Researcher: The target is [ribosomal protein bS18]-alanine N-acetyltransferase from Gammaproteobacteria.

Target sequence: MSLSIANNLIIPLTQHDLPAIMQIERRAYDFPWTEKVFEDCLGGDYLCRGLYEKGELRAYAVLSIAVGECHILNVCVAPEFQGRGVASGFLLSLLDIARERQAEIVFLEVRASNIAALALYSKMGFSEIGRRNGYYRNGESREDALVLSLPLLS

Starting minibinder: RQELLDGFRRIERFELRAMDREDRERVLAFLAEAVATGAARSIQALKFAMDEFAEANGIPLPGPPGDYDDDDLDR

The predicted pose of the binder on its target:
Amino acid sequence: MSLSIANNLIIPLTQHDLPAIMQIERRAYDFPWTEKVFEDCLGGDYLCRGLYEKGELRAYAVLSIAVGECHILNVCVAPEFQGRGVASGFLLSLLDIARERQAEIVFLEVRASNIAALALYSKMGFSEIGRRNGYYRNGESREDALVLSLPLLS
Amino acid sequence: RQELLDGFRRIERFELRAMDREDRERVLAFLAEAVATGAARSIQALKFAMDEFAEANGIPLPGPPGDYDDDDLDR
Repeated sequence: MSLSIANNLIIPLTQHDLPAIMQIERRAYDFPWTEKVFEDCLGGDYLCRGLYEKGELRAYAVLSIAVGECHILNVCVAPEFQGRGVASGFLLSLLDIARERQAEIVFLEVRASNIAALALYSKMGFSEIGRRNGYYRNGESREDALVLSLPLLS
Repeated sequence: RQELLDGFRRIERFELRAMDREDRERVLAFLAEAVATGAARSIQALKFAMDEFAEANGIPLPGPPGDYDDDDLDR
């Protein structure tokens, strides 16, 4: 990670952000989370964070932190801002949040075919620890998830 | 142990929400026992144990929320 994002641009998201989230989510994924799923996360015990710049939501994430574990349930950069270092800077900020919340390790699932995300996570120090067979939908079939982890330093 | 199960339920609520009720009850009962016996001691261990149990018993897991219409948290 050679570039970082000013952390004052990363904010807790609320129900008011839902239209902006859905506008990105539907463009970014073949199988987006539904609006209802985001409503539940925004109203629940999840940590929902977004990157706003010039009044525009550029990235968002949903984290679940419990028993010393941070699980990244969704992390997304708007397609028009991908490839510009936004993802790495945003993810660094999410790791800081996880540390502040006493997480000792971060876990995530990622499609085995997502070469760009795998390269990013490897560069950040994530390691593959397992596989969830057929976890993701892929048209009429399924695709495996790789399970990655990153121990957090105290 | 309840804290571990509660943490797991927050994460897996979306993975299990489109699941047949009988199958969901079987999976949750298995996970509760895994916590109670100490066979799984972390949320990630519970995820792997769930996958292994489901495969061994022919239970289809629905995957992440994008795979299903989710106008309800319970099916």

Modeller: All structures and binding outcomes here are computed predictions, not measurements.

Researcher: Binder K47 bonds with target H71 and E109, and binder D67 with target R137 and R142. Would K47→G + D67→W hurt the grip?

Modeller: Yes, it is predicted to weaken binding, so the starting design stays the baseline. Glycine makes no lasting contact, and tryptophan merely rests against the two arginines. Losing both salt bridges probably matters.

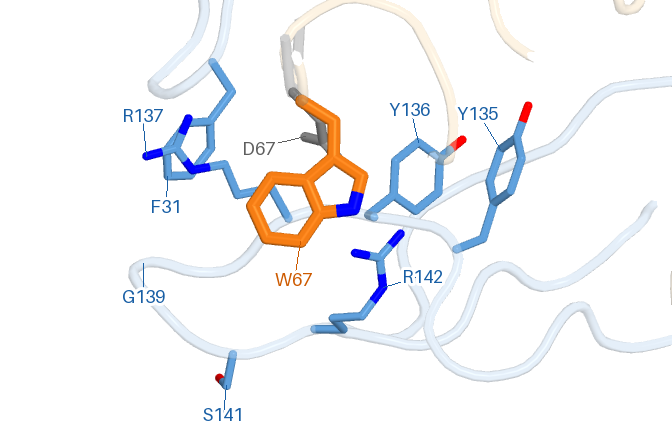
D67→W near target R137 and R142, with the old side chain gray, the new one orange and target residues blue. Only one of the repeated predictions is pictured each time, with dashes for its possible hydrogen bonds; the text follows the consensus of the predictions, so the two can differ.

Researcher: Binder Q44 contacts target E69, H71 and F107, while the backbone of binder P62 bonds to target R142. Does Q44→R + P62→D gain or lose affinity?

Modeller: It loses a great deal of predicted affinity. Arginine leaves H71 for target I129 and V147, and aspartate only grazes R142. A charge among nonpolar side chains may be costly.

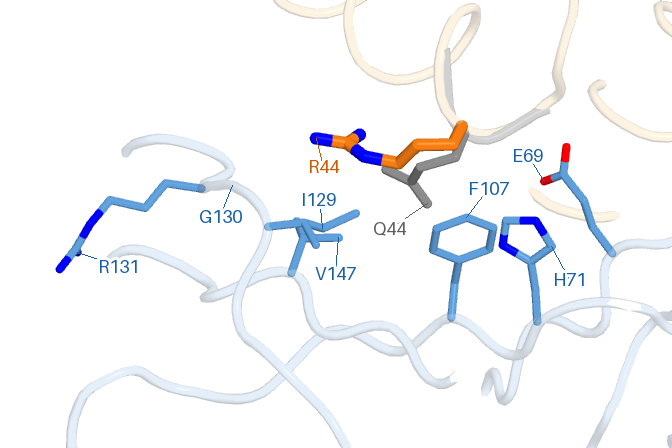
Q44→R with target E69, H71, F107, I129 and V147.

Researcher: Binder G7 brushes target A66, and binder F48 lies against target I129, G130 and V147. What happens to binding with G7→K + F48→M?

Modeller: It likely goes down. Lysine reaches A66, but methionine leaves the nonpolar patch, which may need a broad ring to cover it.

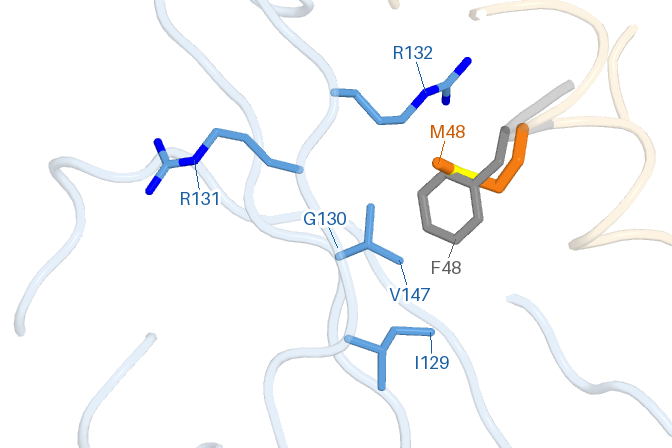
F48→M with target I129, G130, R131 and V147.

Researcher: Binder P65 sits on target W33 and V37, and F48 covers that patch. Is binding worse or better with F48→I + P65→L?

Modeller: Worse, most likely. Leucine keeps proline's partners, but isoleucine finds no stable contact, suggesting that hydrophobicity alone is not enough at 48.

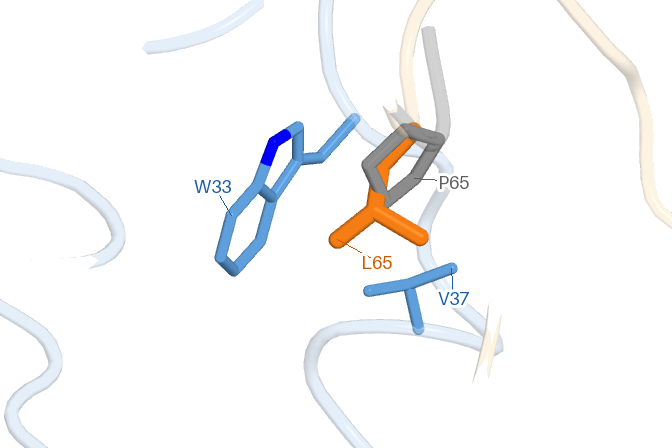
P65→L with target W33 and V37.

Researcher: Binder Q44 touches target H71 and F107, and binder D51 pairs with target R132. True or false: Q44→L + D51→H would outperform the baseline.

Modeller: False, it is expected to underperform. Leucine, like arginine earlier, loses H71. Histidine bonds to the backbone of target N133 but gives up the salt bridge. Either loss could be responsible.

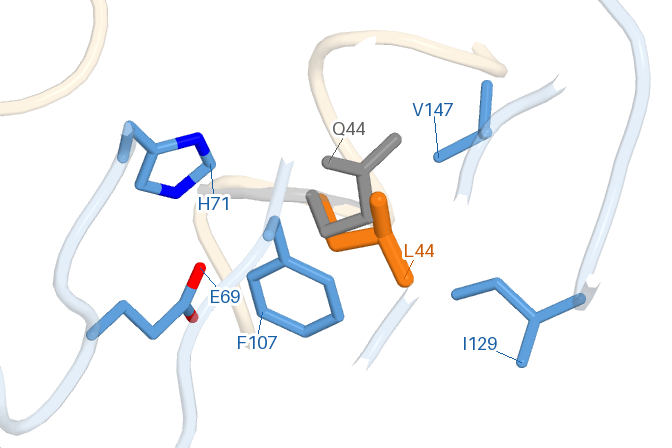
Q44→L with target E69, H71, F107 and I129.

Researcher: Binder R13 skims target Y46, and binder A39, in a loop, has no regular partner. Compared with the baseline, does R13→N + A39→E improve binding?

Modeller: Yes, predicted binding improves, and this mutant becomes the baseline. Asparagine hydrogen-bonds to Y46, while glutamate stays off the target. Binder E12 also gains a salt bridge to target R132. The short amide may suit the tyrosine, though neither mutation is tested alone.

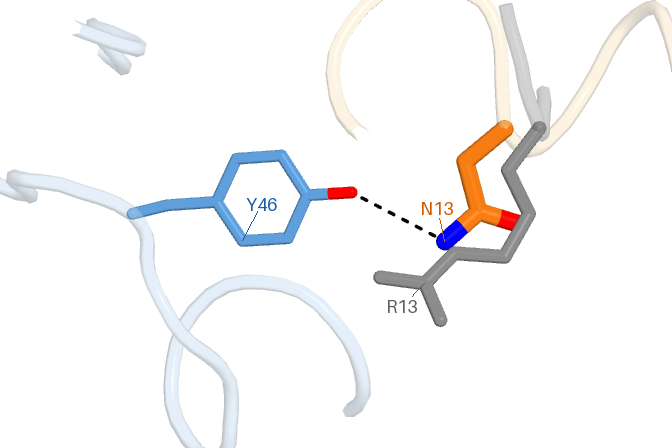
R13→N beside target Y46.

Researcher: Binder S42, just before helix 3, grazes target E69, and binder K47 bonds with target H71 and E109. Would S42→F + K47→F hurt the grip?

Modeller: Yes, severely in the prediction. No reliable bound arrangement emerges, so new contacts cannot be read. Phenylalanine cannot form lysine's salt bridge, and replacing serine may disturb the start of the helix.

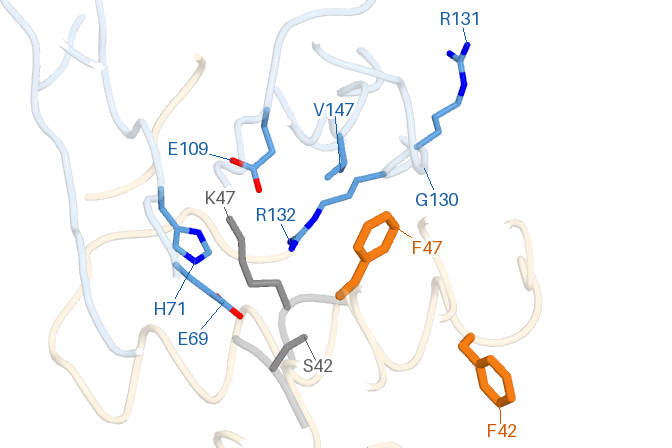
S42→F + K47→F with target E69, H71, E109 and R132.

Researcher: Binder P65 nestles against target W33 and V37, and binder D70 hydrogen-bonds to target T34 beside K36. Does P65→I + D70→E gain or lose affinity?

Modeller: It loses predicted affinity. Isoleucine still touches both residues but drops a backbone bond to W33, and glutamate loses T34. Proline's rigidity and aspartate's shorter reach may position this loop better.

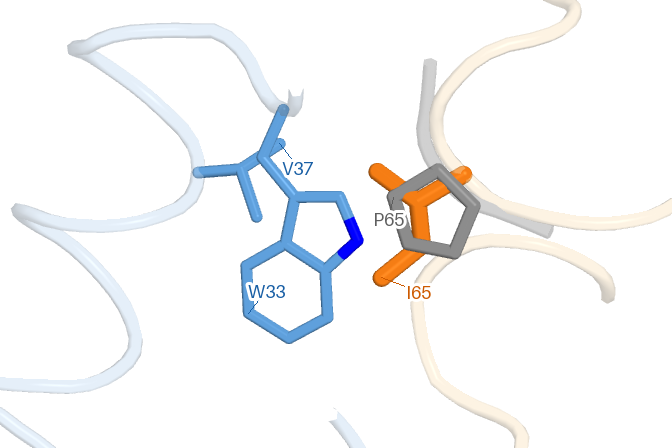
P65→I with target W33 and V37.

Researcher: In helix 1, binder F14 covers target V37, D40 and C41, and binder E15 pairs with target R132. What happens with F14→D + E15→D?

Modeller: Binding likely falls sharply. Aspartate at 14 loses C41 and sits near the like-charged D40, while at 15 it seems too short to reach R132.

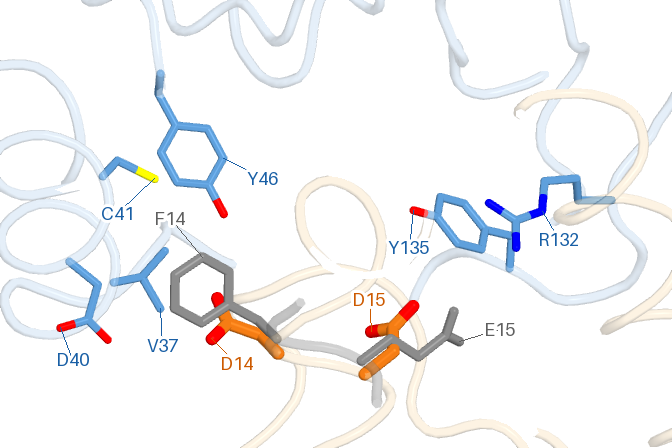
F14→D + E15→D with target V37, D40, C41, R132 and Y135.

Researcher: Binder P62 now only brushes target R142, and the binder's last residue, R75, has no steady partner. Is binding worse or better with P62→F + R75→E?

Modeller: Most likely neither, so the baseline stays. Phenylalanine leans on R142 and glutamate remains free. Binder E15 loses its salt bridge but bonds to target Y135, so gains and losses may cancel.

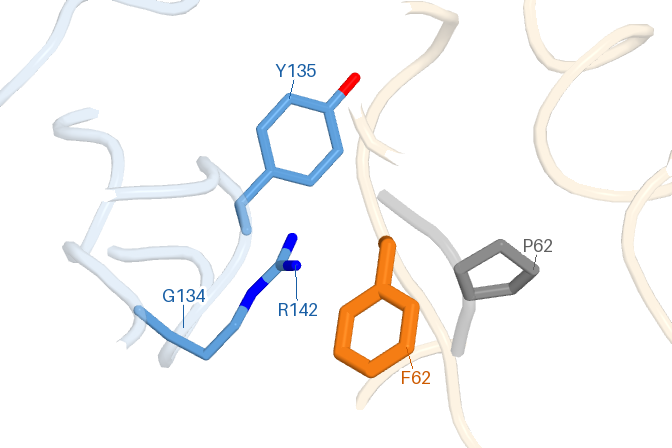
P62→F with target G134, Y135 and R142.

Researcher: Binder E12 pairs with target R132, and binder N13 bonds to target Y46. True or false: E12→D + N13→L would outperform the baseline.

Modeller: False, it is predicted to underperform. Aspartate loses R132, and leucine touches Y46 and target W33 without a hydrogen bond. The added nonpolar contact apparently cannot repay those polar losses.

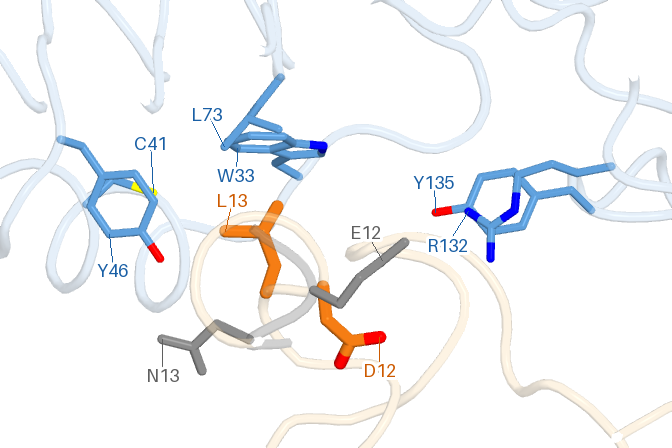
E12→D + N13→L with target W33, Y46 and R132.

Researcher: Binder E3 lightly touches target V67, as binder S42 does target E69. Compared with the baseline, does E3→L + S42→A improve binding?

Modeller: No, predicted binding declines steeply, with no dependable placement on the target. Such faint contacts don't explain it. Both mutants replacing S42 end this way, hinting that serine caps helix 3, but each carries another mutation.

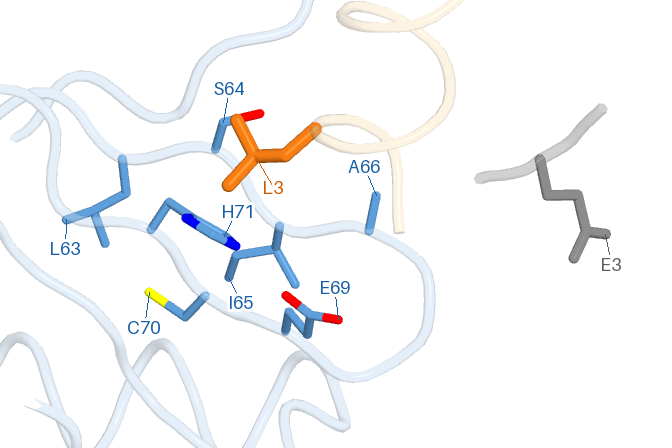
E3→L, overlaid on the baseline's pose, with target I65, A66 and E69.

Researcher: Binder F14 lies on target V37, D40 and C41, and binder K47 bonds with target H71 and E109. Would F14→M + K47→R hurt the grip?

Modeller: Yes, binding is expected to weaken. Methionine loses C41. Arginine keeps both bonds but no longer rests against target R132. Shape may therefore matter as well as charge and hydrophobicity.

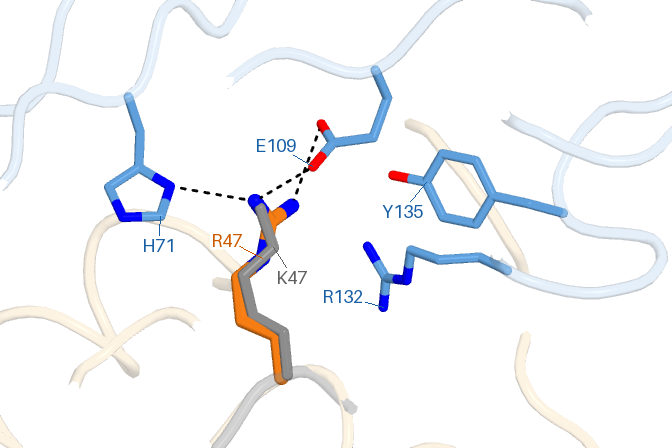
K47→R with target H71, E109, R132 and Y135.

Researcher: Binder I11 presses against target S64 and H71, while binder E25, in helix 2, has no lasting contact. Does I11→S + E25→R gain or lose affinity?

Modeller: It gains predicted affinity and becomes the baseline. Serine only skims those residues, and arginine stays off the target. Binder R10 regains a bond to the backbone of target I65, and binder K47 settles against H71. The smaller residue may give them room, though an indirect effect of R25 is possible.

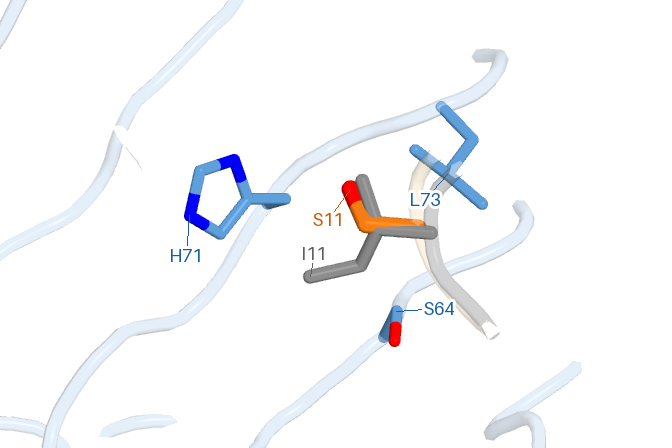
I11→S with target S64, H71 and L73.

Researcher: Binder R10 hydrogen-bonds to target D45, Y46, S64 and I65, and binder P64 rests on target Y135 and Y136. What happens to binding with R10→P + P64→H?

Modeller: It likely goes down. Histidine keeps both tyrosines and adds bonds to target W33 and Y135, but proline loses arginine's entire network and may distort helix 1, probably outweighing those gains.

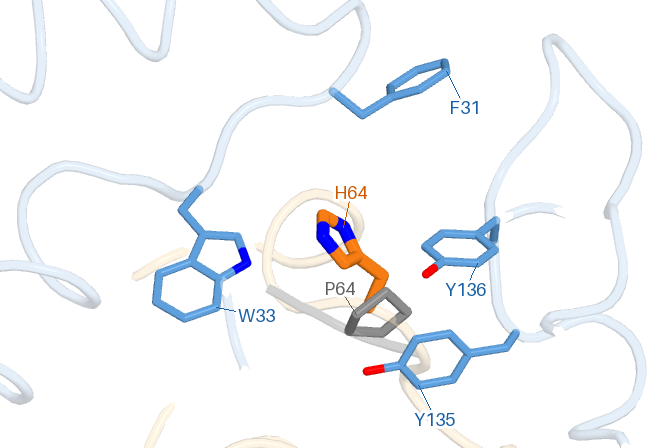
P64→H with target F31, W33, Y135 and Y136.

Researcher: Binder F48 covers target I129, G130 and V147, and binder D51 pairs with target R132. Is binding worse or better with F48→E + D51→Y?

Modeller: Worse, most likely. Glutamate largely leaves the patch, and tyrosine touches R132 without pairing charges. Binder E12 and E15 lose their bridges to R132 too, which probably adds to the cost.

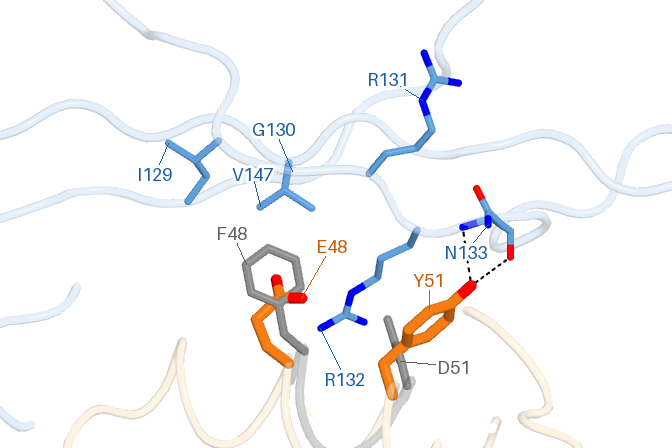
F48→E + D51→Y with target I129, G130, R132 and V147.

Researcher: Which design is best overall?

Modeller: The one carrying I11→S + R13→N + E25→R + A39→E, which has a confidently modelled interface and is predicted to bind better than the start.

Final sequence: RQELLDGFRRSENFELRAMDREDRRRVLAFLAEAVATGEARSIQALKFAMDEFAEANGIPLPGPPGDYDDDDLDR

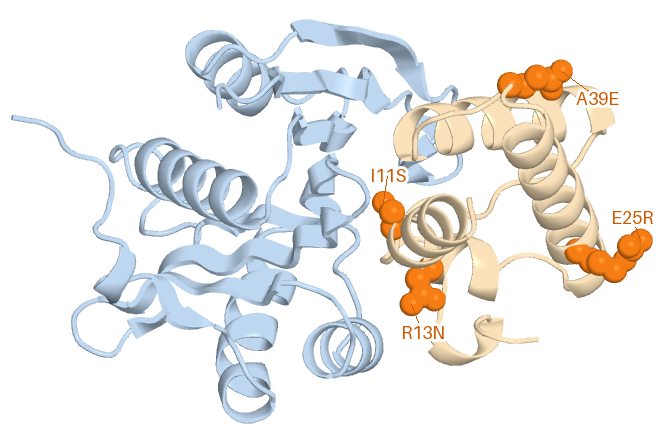
The final complex, target pale blue and binder pale orange, with side chains changed from the start as orange spheres.

Researcher: What does this target want from a binder?

Modeller: Mutations come in pairs, so individual preferences are inferred. The predictions favor phenylalanine at binder 14, over target V37 and C41, and at 48, over target I129 and V147. They favor lysine at 47 for target H71 and E109, glutamine at 44 beside H71, and acidic E12, E15 and D51 around target R132.

In helix 1, they favor the binder's R10 for its hydrogen bonds, a small residue at 11, and asparagine at 13 for target Y46. In the binder's tail, P64 and P65 meet the target's aromatic rings, D67 pairs with target R142, and D70 bonds to target T34.

They disfavor replacing the binder's phenylalanines, shortening its glutamates, trading salt bridges for bulk, putting acid at 14 beside target D40, and changing binder S42, however slight its contact looks.